User: The target is a saccharopine dehydrogenase-like protein from Lacticaseibacillus.

Target sequence: MEQVMPNQDIVFLASSSLVGNQNVVTAMKHTDVQRLIVAGGLGIDDEVAGKFGNWNARMMGDYTPYKQAAKVILDSGLNTTYLRMTWLYDENGNEKYQIVPEGQPLRGTQVTRQAVAKLVTAIVRQPSLYQYANIGVVEPGTEWDKPSFY

Starting nanobody, numbered sequentially: DVQLVESGGGLVQPGGSLRLSCAYSGSTSNVNFVDWYRQAPGKERELVAGIHRYKGETADSTNYADSVKGRFTISRDSAKNTVYLQMNSLKPEDTAVYYCNARVSIGPDVRLYWGQGTQVTVSS

Predicted complex (target, then binder):
Amino acid sequence: MEQVMPNQDIVFLASSSLVGNQNVVTAMKHTDVQRLIVAGGLGIDDEVAGKFGNWNARMMGDYTPYKQAAKVILDSGLNTTYLRMTWLYDENGNEKYQIVPEGQPLRGTQVTRQAVAKLVTAIVRQPSLYQYANIGVVEPGTEWDKPSFY
Amino acid sequence: DVQLVESGGGLVQPGGSLRLSCAYSGSTSNVNFVDWYRQAPGKERELVAGIHRYKGETADSTNYADSVKGRFTISRDSAKNTVYLQMNSLKPEDTAVYYCNARVSIGPDVRLYWGQGTQVTVSS
């Protein structure tokens, strides 16, 4: 039975390893599932600006593994929304987020897990949002030198 | 997960000294950012001192609240997975429950862990 269901199948990936990401890409291509949402991280495009960029580099260290893991996804040809999430924390009642387009500096230092979940839910409900996209996700009004919880 | 246990609190006269310990256990390889906070009755929890290690650095960075500088010293014994707060020249205003906190990150994904607290009372 090869009949595809009328709803679009979507994979959500919260992995950052090169090998793990490649395995998911391979499995999706084998099963002909095209829509992918990846919870990734800031800085894979060297886009983290200002004093925050310096602090982030000091915290994250060698970016090579993160960039390699992202490249496997971004070069896959799958219909991907890659989320370059800034520093994640929890705050009850805070679901605010702002999208940073590819090619723009990323200045927001933090975003709640709840806010990211809200964005992911919106994409699942309307899969045409952010197709073939590499977008930053930050909390508006957090353009500081480092996250408030550091 | 990381577990934090504070110890060393007690009753002390003004001008006295105490040493608090924060022992951390569990997944300890990423416990690089450890702070002491305190909370006096009716007040919000406030930072007292922090000891932090960044990736690729061989030395800890420390910071202190203005109210404790010169009197309190934070230190780490990595072999024992323990952070200390040496508190000298104690004042009645230092009376509080003292909490140890760790910030543990895997990439930009951060979890905060708290101990249960230890009481410090400075009274004649």
């Amino acid at each position: 039975m090869e009949q595809v269901m009328p709803n679009q199948d979507i994979v959500f990936l919260a992995s950052s390893s090169l090998v793990g990401n490649q395995n998911v890409v391979t499995a999706m291509k084998h099963t002909d599932v095209q829509r992918l949402i990846v919870a990734g991280g800031l800085g894979i495009d060297d886009e983290v600006a200002g004093k925050f960029g310096n602090w982030n580099a000091r915290m994250m260290g060698d970016y090579t593994p993160y960039k390699q893991a992202a490249k496997v996804i971004l070069d896959s040809g799958l219909n991907t929304t890659y989320l370059r999430m800034t520093w994640l924390y929890d705050e009850n009642g805070n679901e605010k987020y702002q999208i940073v387009p590819e090619g723009q500096p990323l200045r927001g230092t933090q975003v709640t897990r709840q806010a990211v979940a809200k964005l992911v839910t919106a994409i699942v409900r309307q899969p045409s949002l952010y197709q073939y996209a590499n977008i930053g996700v930050v909390e508006p009004g957090t353009e500081w030198d480092k996250p408030s919880f550091y | 997960d990381v577990q934090l246990v504070e110890s060393g609190g007690g009753l002390v006269q003004p001008g006295g000294s105490l040493r608090l310990s924060c022992a951390y256990s569990g997944s300890t390889s990423n416990v690089n950012f450890v702070d002491w906070y305190r909370q006096a009755p009716g007040k919000e929890r406030e930072l007292v001192a922090g000891i932090h290690r960044y990736k690729g650095e061989t030395a800890d960075s420390t910071n202190y609240a203005d109210s404790v500088k010169g009197r309190f010293t934070i230190s780490r014994d990595s072999a024992k997975n323990t952070v200390y707060l040496q508190m000298n020249s104690l004042k009645p205003e230092d009376t509080a429950v003292y909490y140890c906190n760790a910030r543990v990150s895997i990439g930009p994904d951060v979890r905060l862990y708290w101990g249960q607290g230890t009481q410090v009372t400075v009274s004649s």

Expert: All structures and binding effects here are computed rather than measured.

User: The first trial edits the nanobody: Y to E at position 54 and E to D at 57 in CDR2, and P to K at 108 in CDR3. Y54 rests on target R58 and M59, E57 salt-bridges R58, and P108 contacts target L42, M60 and W87, with a backbone hydrogen bond to L88. Should I expect binding to change?

Expert: Yes, predicted binding is far worse, with no reliable pose. Charges replacing two rings may disrupt packing, but no single edit can be blamed. The starting design remains the template.

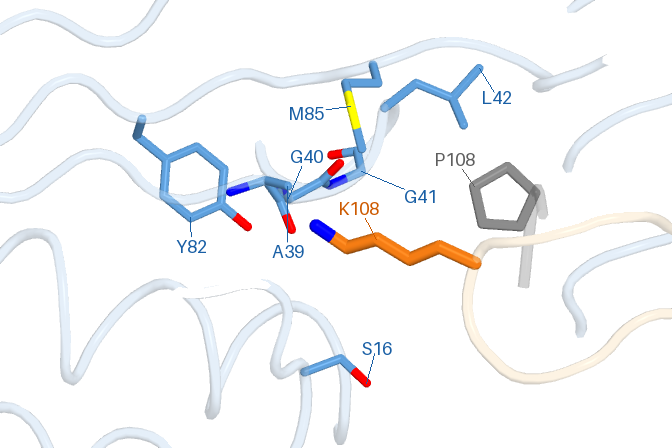
P to K at 108, overlaid on the template's pose near target L42 and M85, with the old side chain gray, the new orange and target residues blue. Each close-up shows one of several predicted models, with close polar atoms joined by dashes; the text goes by what most predictions agree on, which may be fewer bonds.

User: Evaluate Y to R at 54, G to T at 107 and P to N at 108. G107, in CDR3, grazes target M60, Y66 and W87.

Expert: The variant probably underperforms the template by far. No dependable pose emerges, perhaps because polar side chains suit this hydrophobic patch poorly.

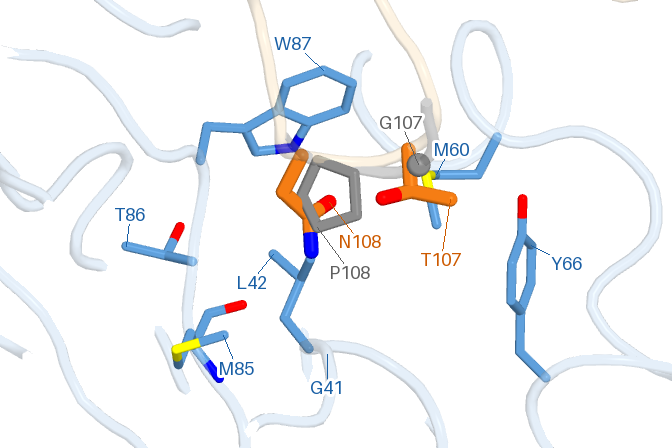
P to N at 108 and G to T at 107, overlaid on the template's pose near target M60 and W87.

User: Classify the effect on binding of G to D at 107 alone.

Expert: Greatly decreased, the predictions say, with no settled pose. Aspartate may crowd the site or bury a charge.

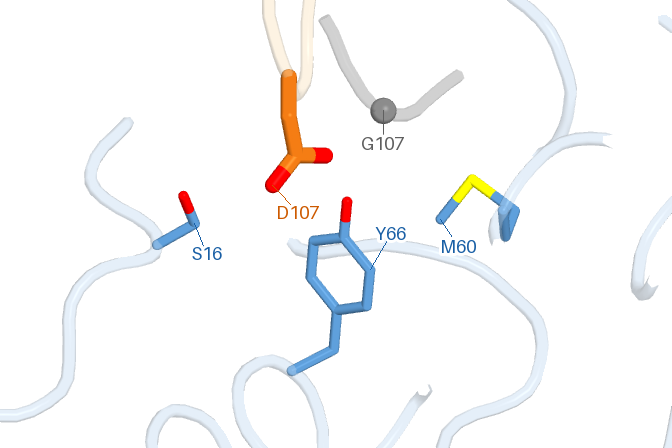
G to D at 107, overlaid on the template's pose near target M60 and Y66.

User: F33, in CDR1, lies against target M59 and Y150. Would F to G at position 33 leave binding intact?

Expert: No, it is predicted to be much worse, and the pose becomes uncertain. Glycine presumably leaves a gap where the ring joined two hydrophobic side chains.

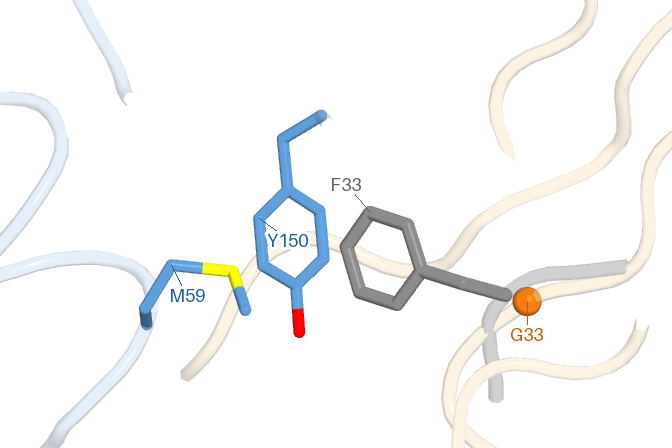
F to G at 33, overlaid on the template's pose near target M59 and Y150.

User: How does Y to G at 54, the position against target R58 and M59, compare with the template?

Expert: It probably falls far short, giving no trustworthy pose. The ring likely supplies needed packing against methionine and arginine's long side chain.

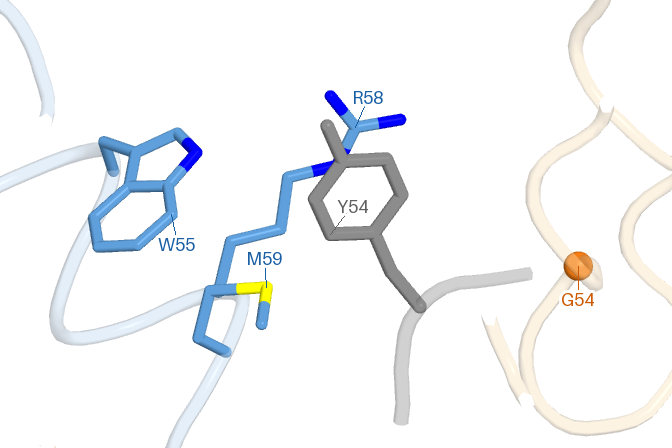
Y to G at 54, overlaid on the template's pose near target W55, R58 and M59.

User: And Y to D at 54: is binding increased, decreased or unchanged?

Expert: Sharply decreased in the prediction, again without a reliable pose. A negative charge near target R58 apparently cannot replace the ring.

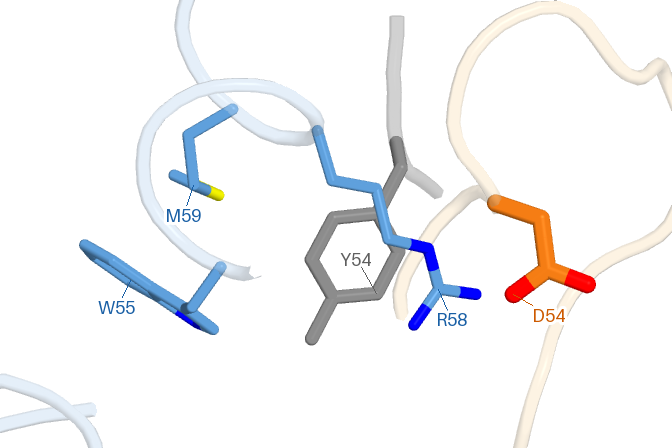
Y to D at 54, overlaid on the template's pose near target R58 and M59.

User: R111, in CDR3, leans on target R113, putting like charges together. What should I expect from R to F at position 111?

Expert: Expect much worse binding, with no convincing pose. Removing repulsion might seem helpful, and the contacts do not explain the loss.

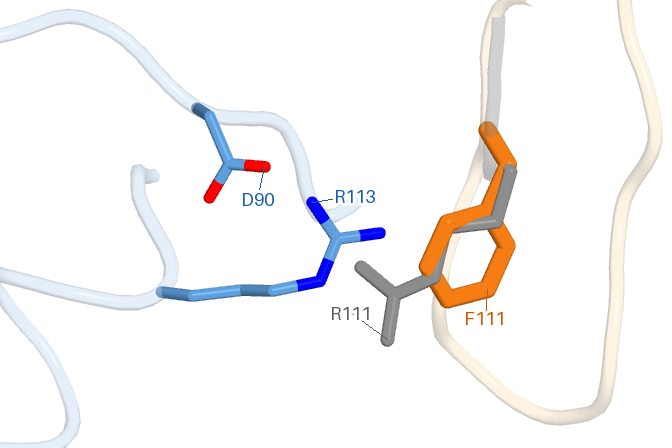
R to F at 111, overlaid on the template's pose near target D90 and R113.

User: Evaluate S to M at position 105. This CDR3 serine only brushes target M59, W87 and Y150.

Expert: It probably does far worse than the template, and its placement is uncertain. Methionine's bulk may disturb the loop's fit.

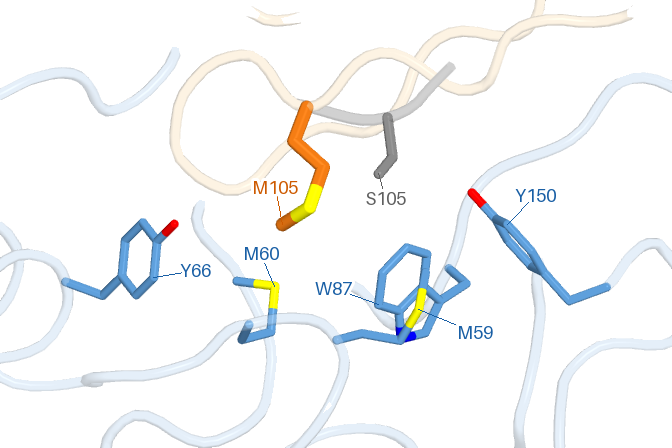
S to M at 105, near target M59, W87 and Y150.

User: Classify G to S at 107, beside target M60, Y66 and W87.

Expert: Predicted binding is greatly decreased, with no clear pose. Since even serine fares badly, the loop may need glycine's small size or backbone freedom.

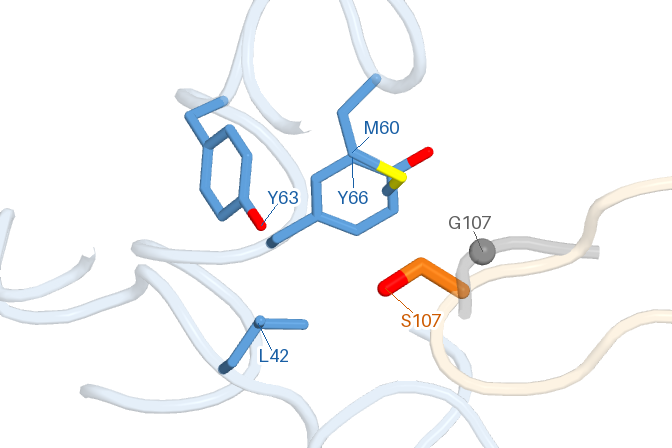
G to S at 107, near target M60 and Y66.

User: L112, in CDR3, has no lasting target contact. Should L to M at position 112 change binding?

Expert: Yes, for the better, by prediction, and this variant becomes the template. M112 has no lasting contact either, so the contacts leave the gain unexplained.

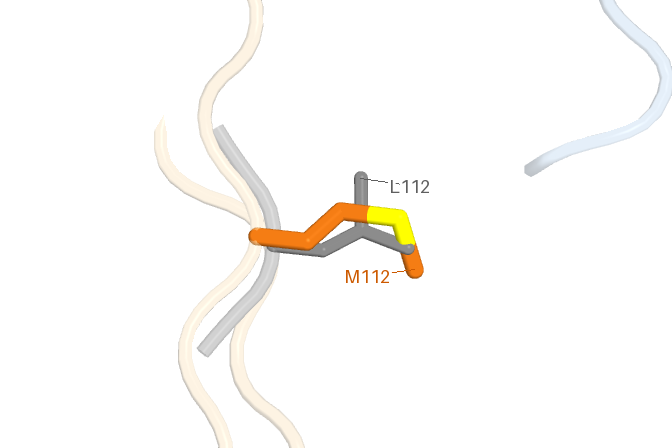
L to M at 112, with no target residue close enough to draw.

User: Evaluate R to K at position 103 in CDR3. R103 hydrogen-bonds to the backbone of target F149 and touches Y150.

Expert: It probably outperforms the template, and is carried forward. K103 keeps both contacts and also packs against F149, while nanobody framework residue S61 gains a hydrogen bond to target R58. The slimmer lysine may fit better beside the two rings.

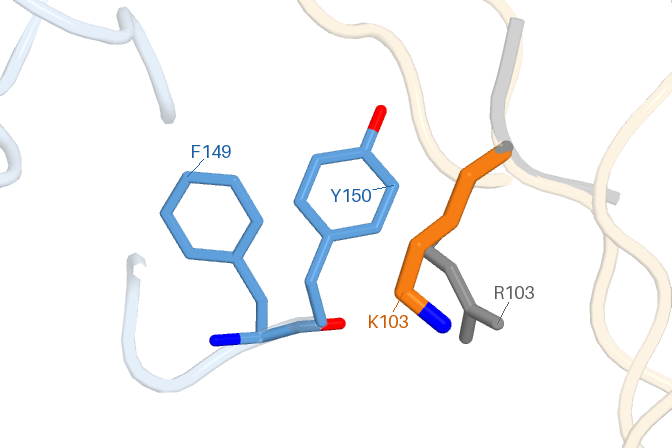
R to K at 103, beside target F149 and Y150.

User: Classify K to P at 55, P to I at 108 and R to Y at 111 together. K55, in CDR2, touches target M60; P108 meets L42, M60, W87 and L88; R111 meets R113.

Expert: Predicted binding is increased, and all three enter the template. P55 rests on target M59. I108 trades L42 for M85, keeping M60, W87 and the backbone bond to L88. Y111 lies against R113 without repulsion. Better hydrophobic packing may contribute, but no edit earns individual credit, and phenylalanine's earlier loss shows that a ring at 111 is no guarantee.

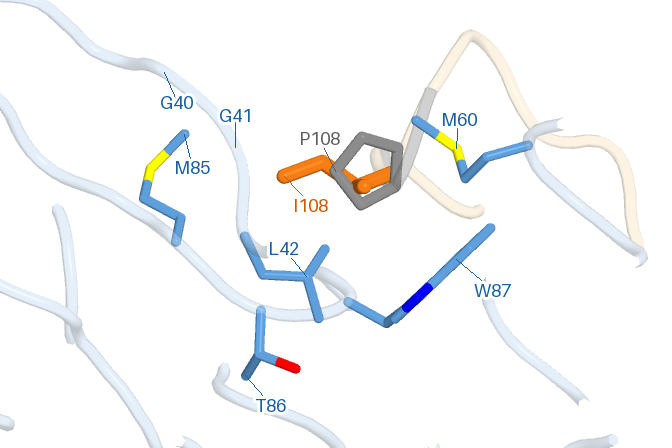
P to I at 108, near target M60, M85 and W87.

User: E57 forms a salt bridge with target R58. Would E to K at position 57 leave binding intact?

Expert: No, modelled binding is far worse. K57 makes no persistent contact and the pose shifts, plausibly because repulsion replaces attraction.

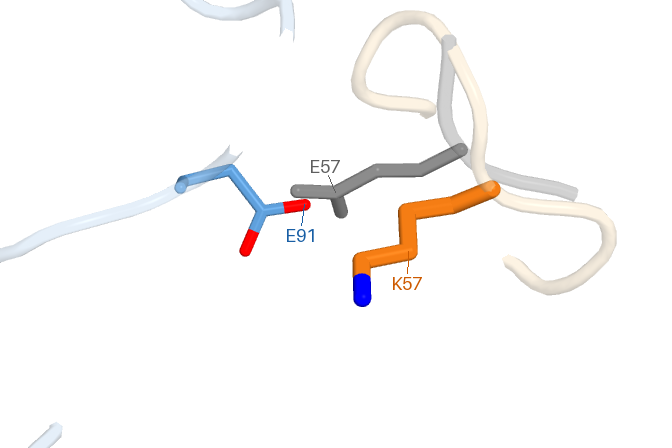
E to K at 57, with the old binder overlaid on the new pose and target E91 drawn.

User: Compare K to E at 103 with the template, where K103 contacts target F149 and Y150.

Expert: It probably underperforms badly, with no reliable pose. Unlike lysine or arginine, glutamate's side chain cannot normally donate a hydrogen bond, which likely costs the link to F149's backbone.

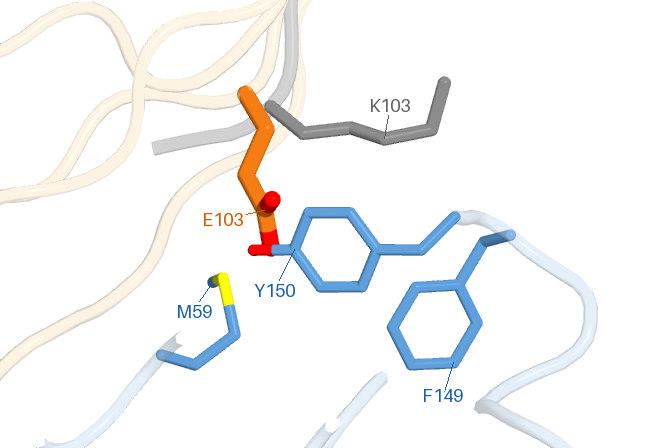
K to E at 103, overlaid on the template's pose near target F149 and Y150.

User: Classify S to M at 105, G to Y at 107 and I to F at 108. S105 grazes target M59, W87 and Y150; G107 grazes M60 and W87; I108 contacts M60, M85, W87 and L88.

Expert: Predicted binding is greatly decreased. Yet M105 packs against target M59 and W87, Y107 against Y66, and F108 against G40, G41, L42, M85, W87 and L88, keeping its backbone bond. The added bulk may strain the loop. Edits at 105 and 107 also hurt alone, so F108 may not be responsible.

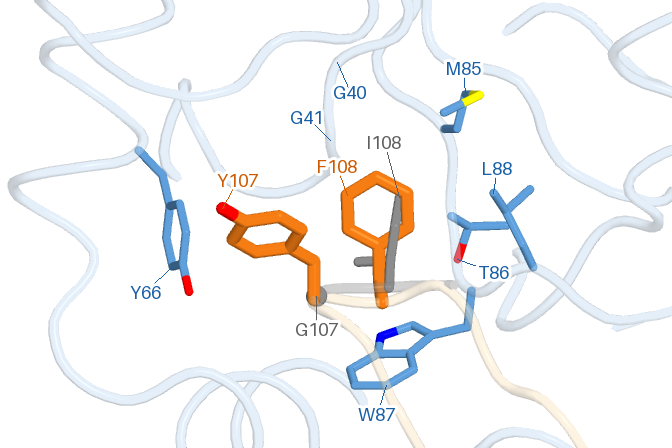
I to F at 108 and G to Y at 107, near target Y66, M85 and W87.

User: D109, in CDR3, touches target L88 and salt-bridges R113. Should I expect D to N at position 109 to change binding?

Expert: Predicted binding stays about the same, and the template is retained. N109 still touches L88 and hydrogen-bonds to R113, suggesting that a neutral polar partner suffices.

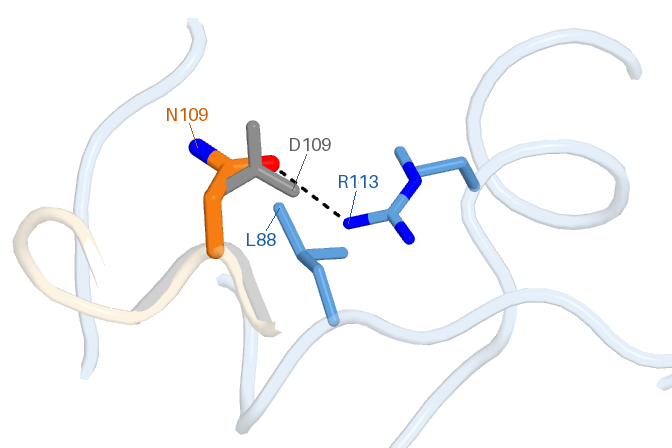
D to N at 109, beside target L88 and R113.

User: Which design is best overall, and what does this target want?

Expert: The best carries K to P at 55, R to K at 103, P to I at 108, R to Y at 111 and L to M at 112. Its predicted binding is far better than the start's, with a confidently modelled interface in which M112 now reaches target Y89 and F149.

Final sequence: DVQLVESGGGLVQPGGSLRLSCAYSGSTSNVNFVDWYRQAPGKERELVAGIHRYPGETADSTNYADSVKGRFTISRDSAKNTVYLQMNSLKPEDTAVYYCNAKVSIGIDVYMYWGQGTQVTVSS

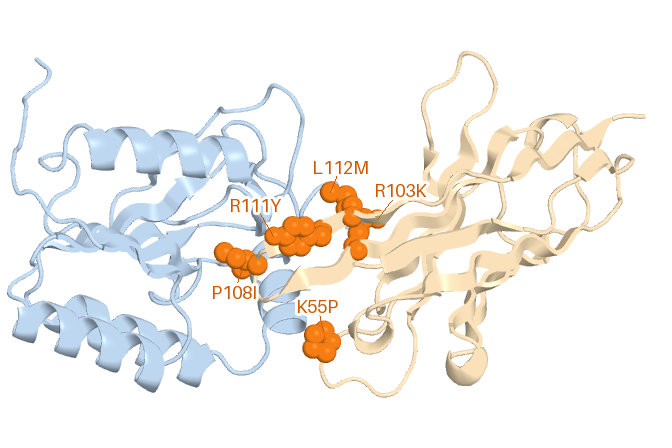
The final complex, with the target pale blue, the binder pale orange and changed side chains as orange spheres.

The predictions favor aromatic residues at nanobody positions 33 and 54, both against helical target M59, and glutamate at 57 facing target R58. Position 103 suits a positive hydrogen-bond donor for the backbone of target F149, preferably lysine. Nanobody I108 and V110 cover target W87 and form backbone bonds with L88 on its strand, while 109 accepts aspartate or asparagine facing target R113. Methionine is favored at 112, whereas P55, I108 and Y111 are supported only as a set.

The predictions disfavor removing the rings at 33 or 54, reversing the charge at 57 or 103, methionine at 105, phenylalanine alone at 111, and replacing glycine at 107.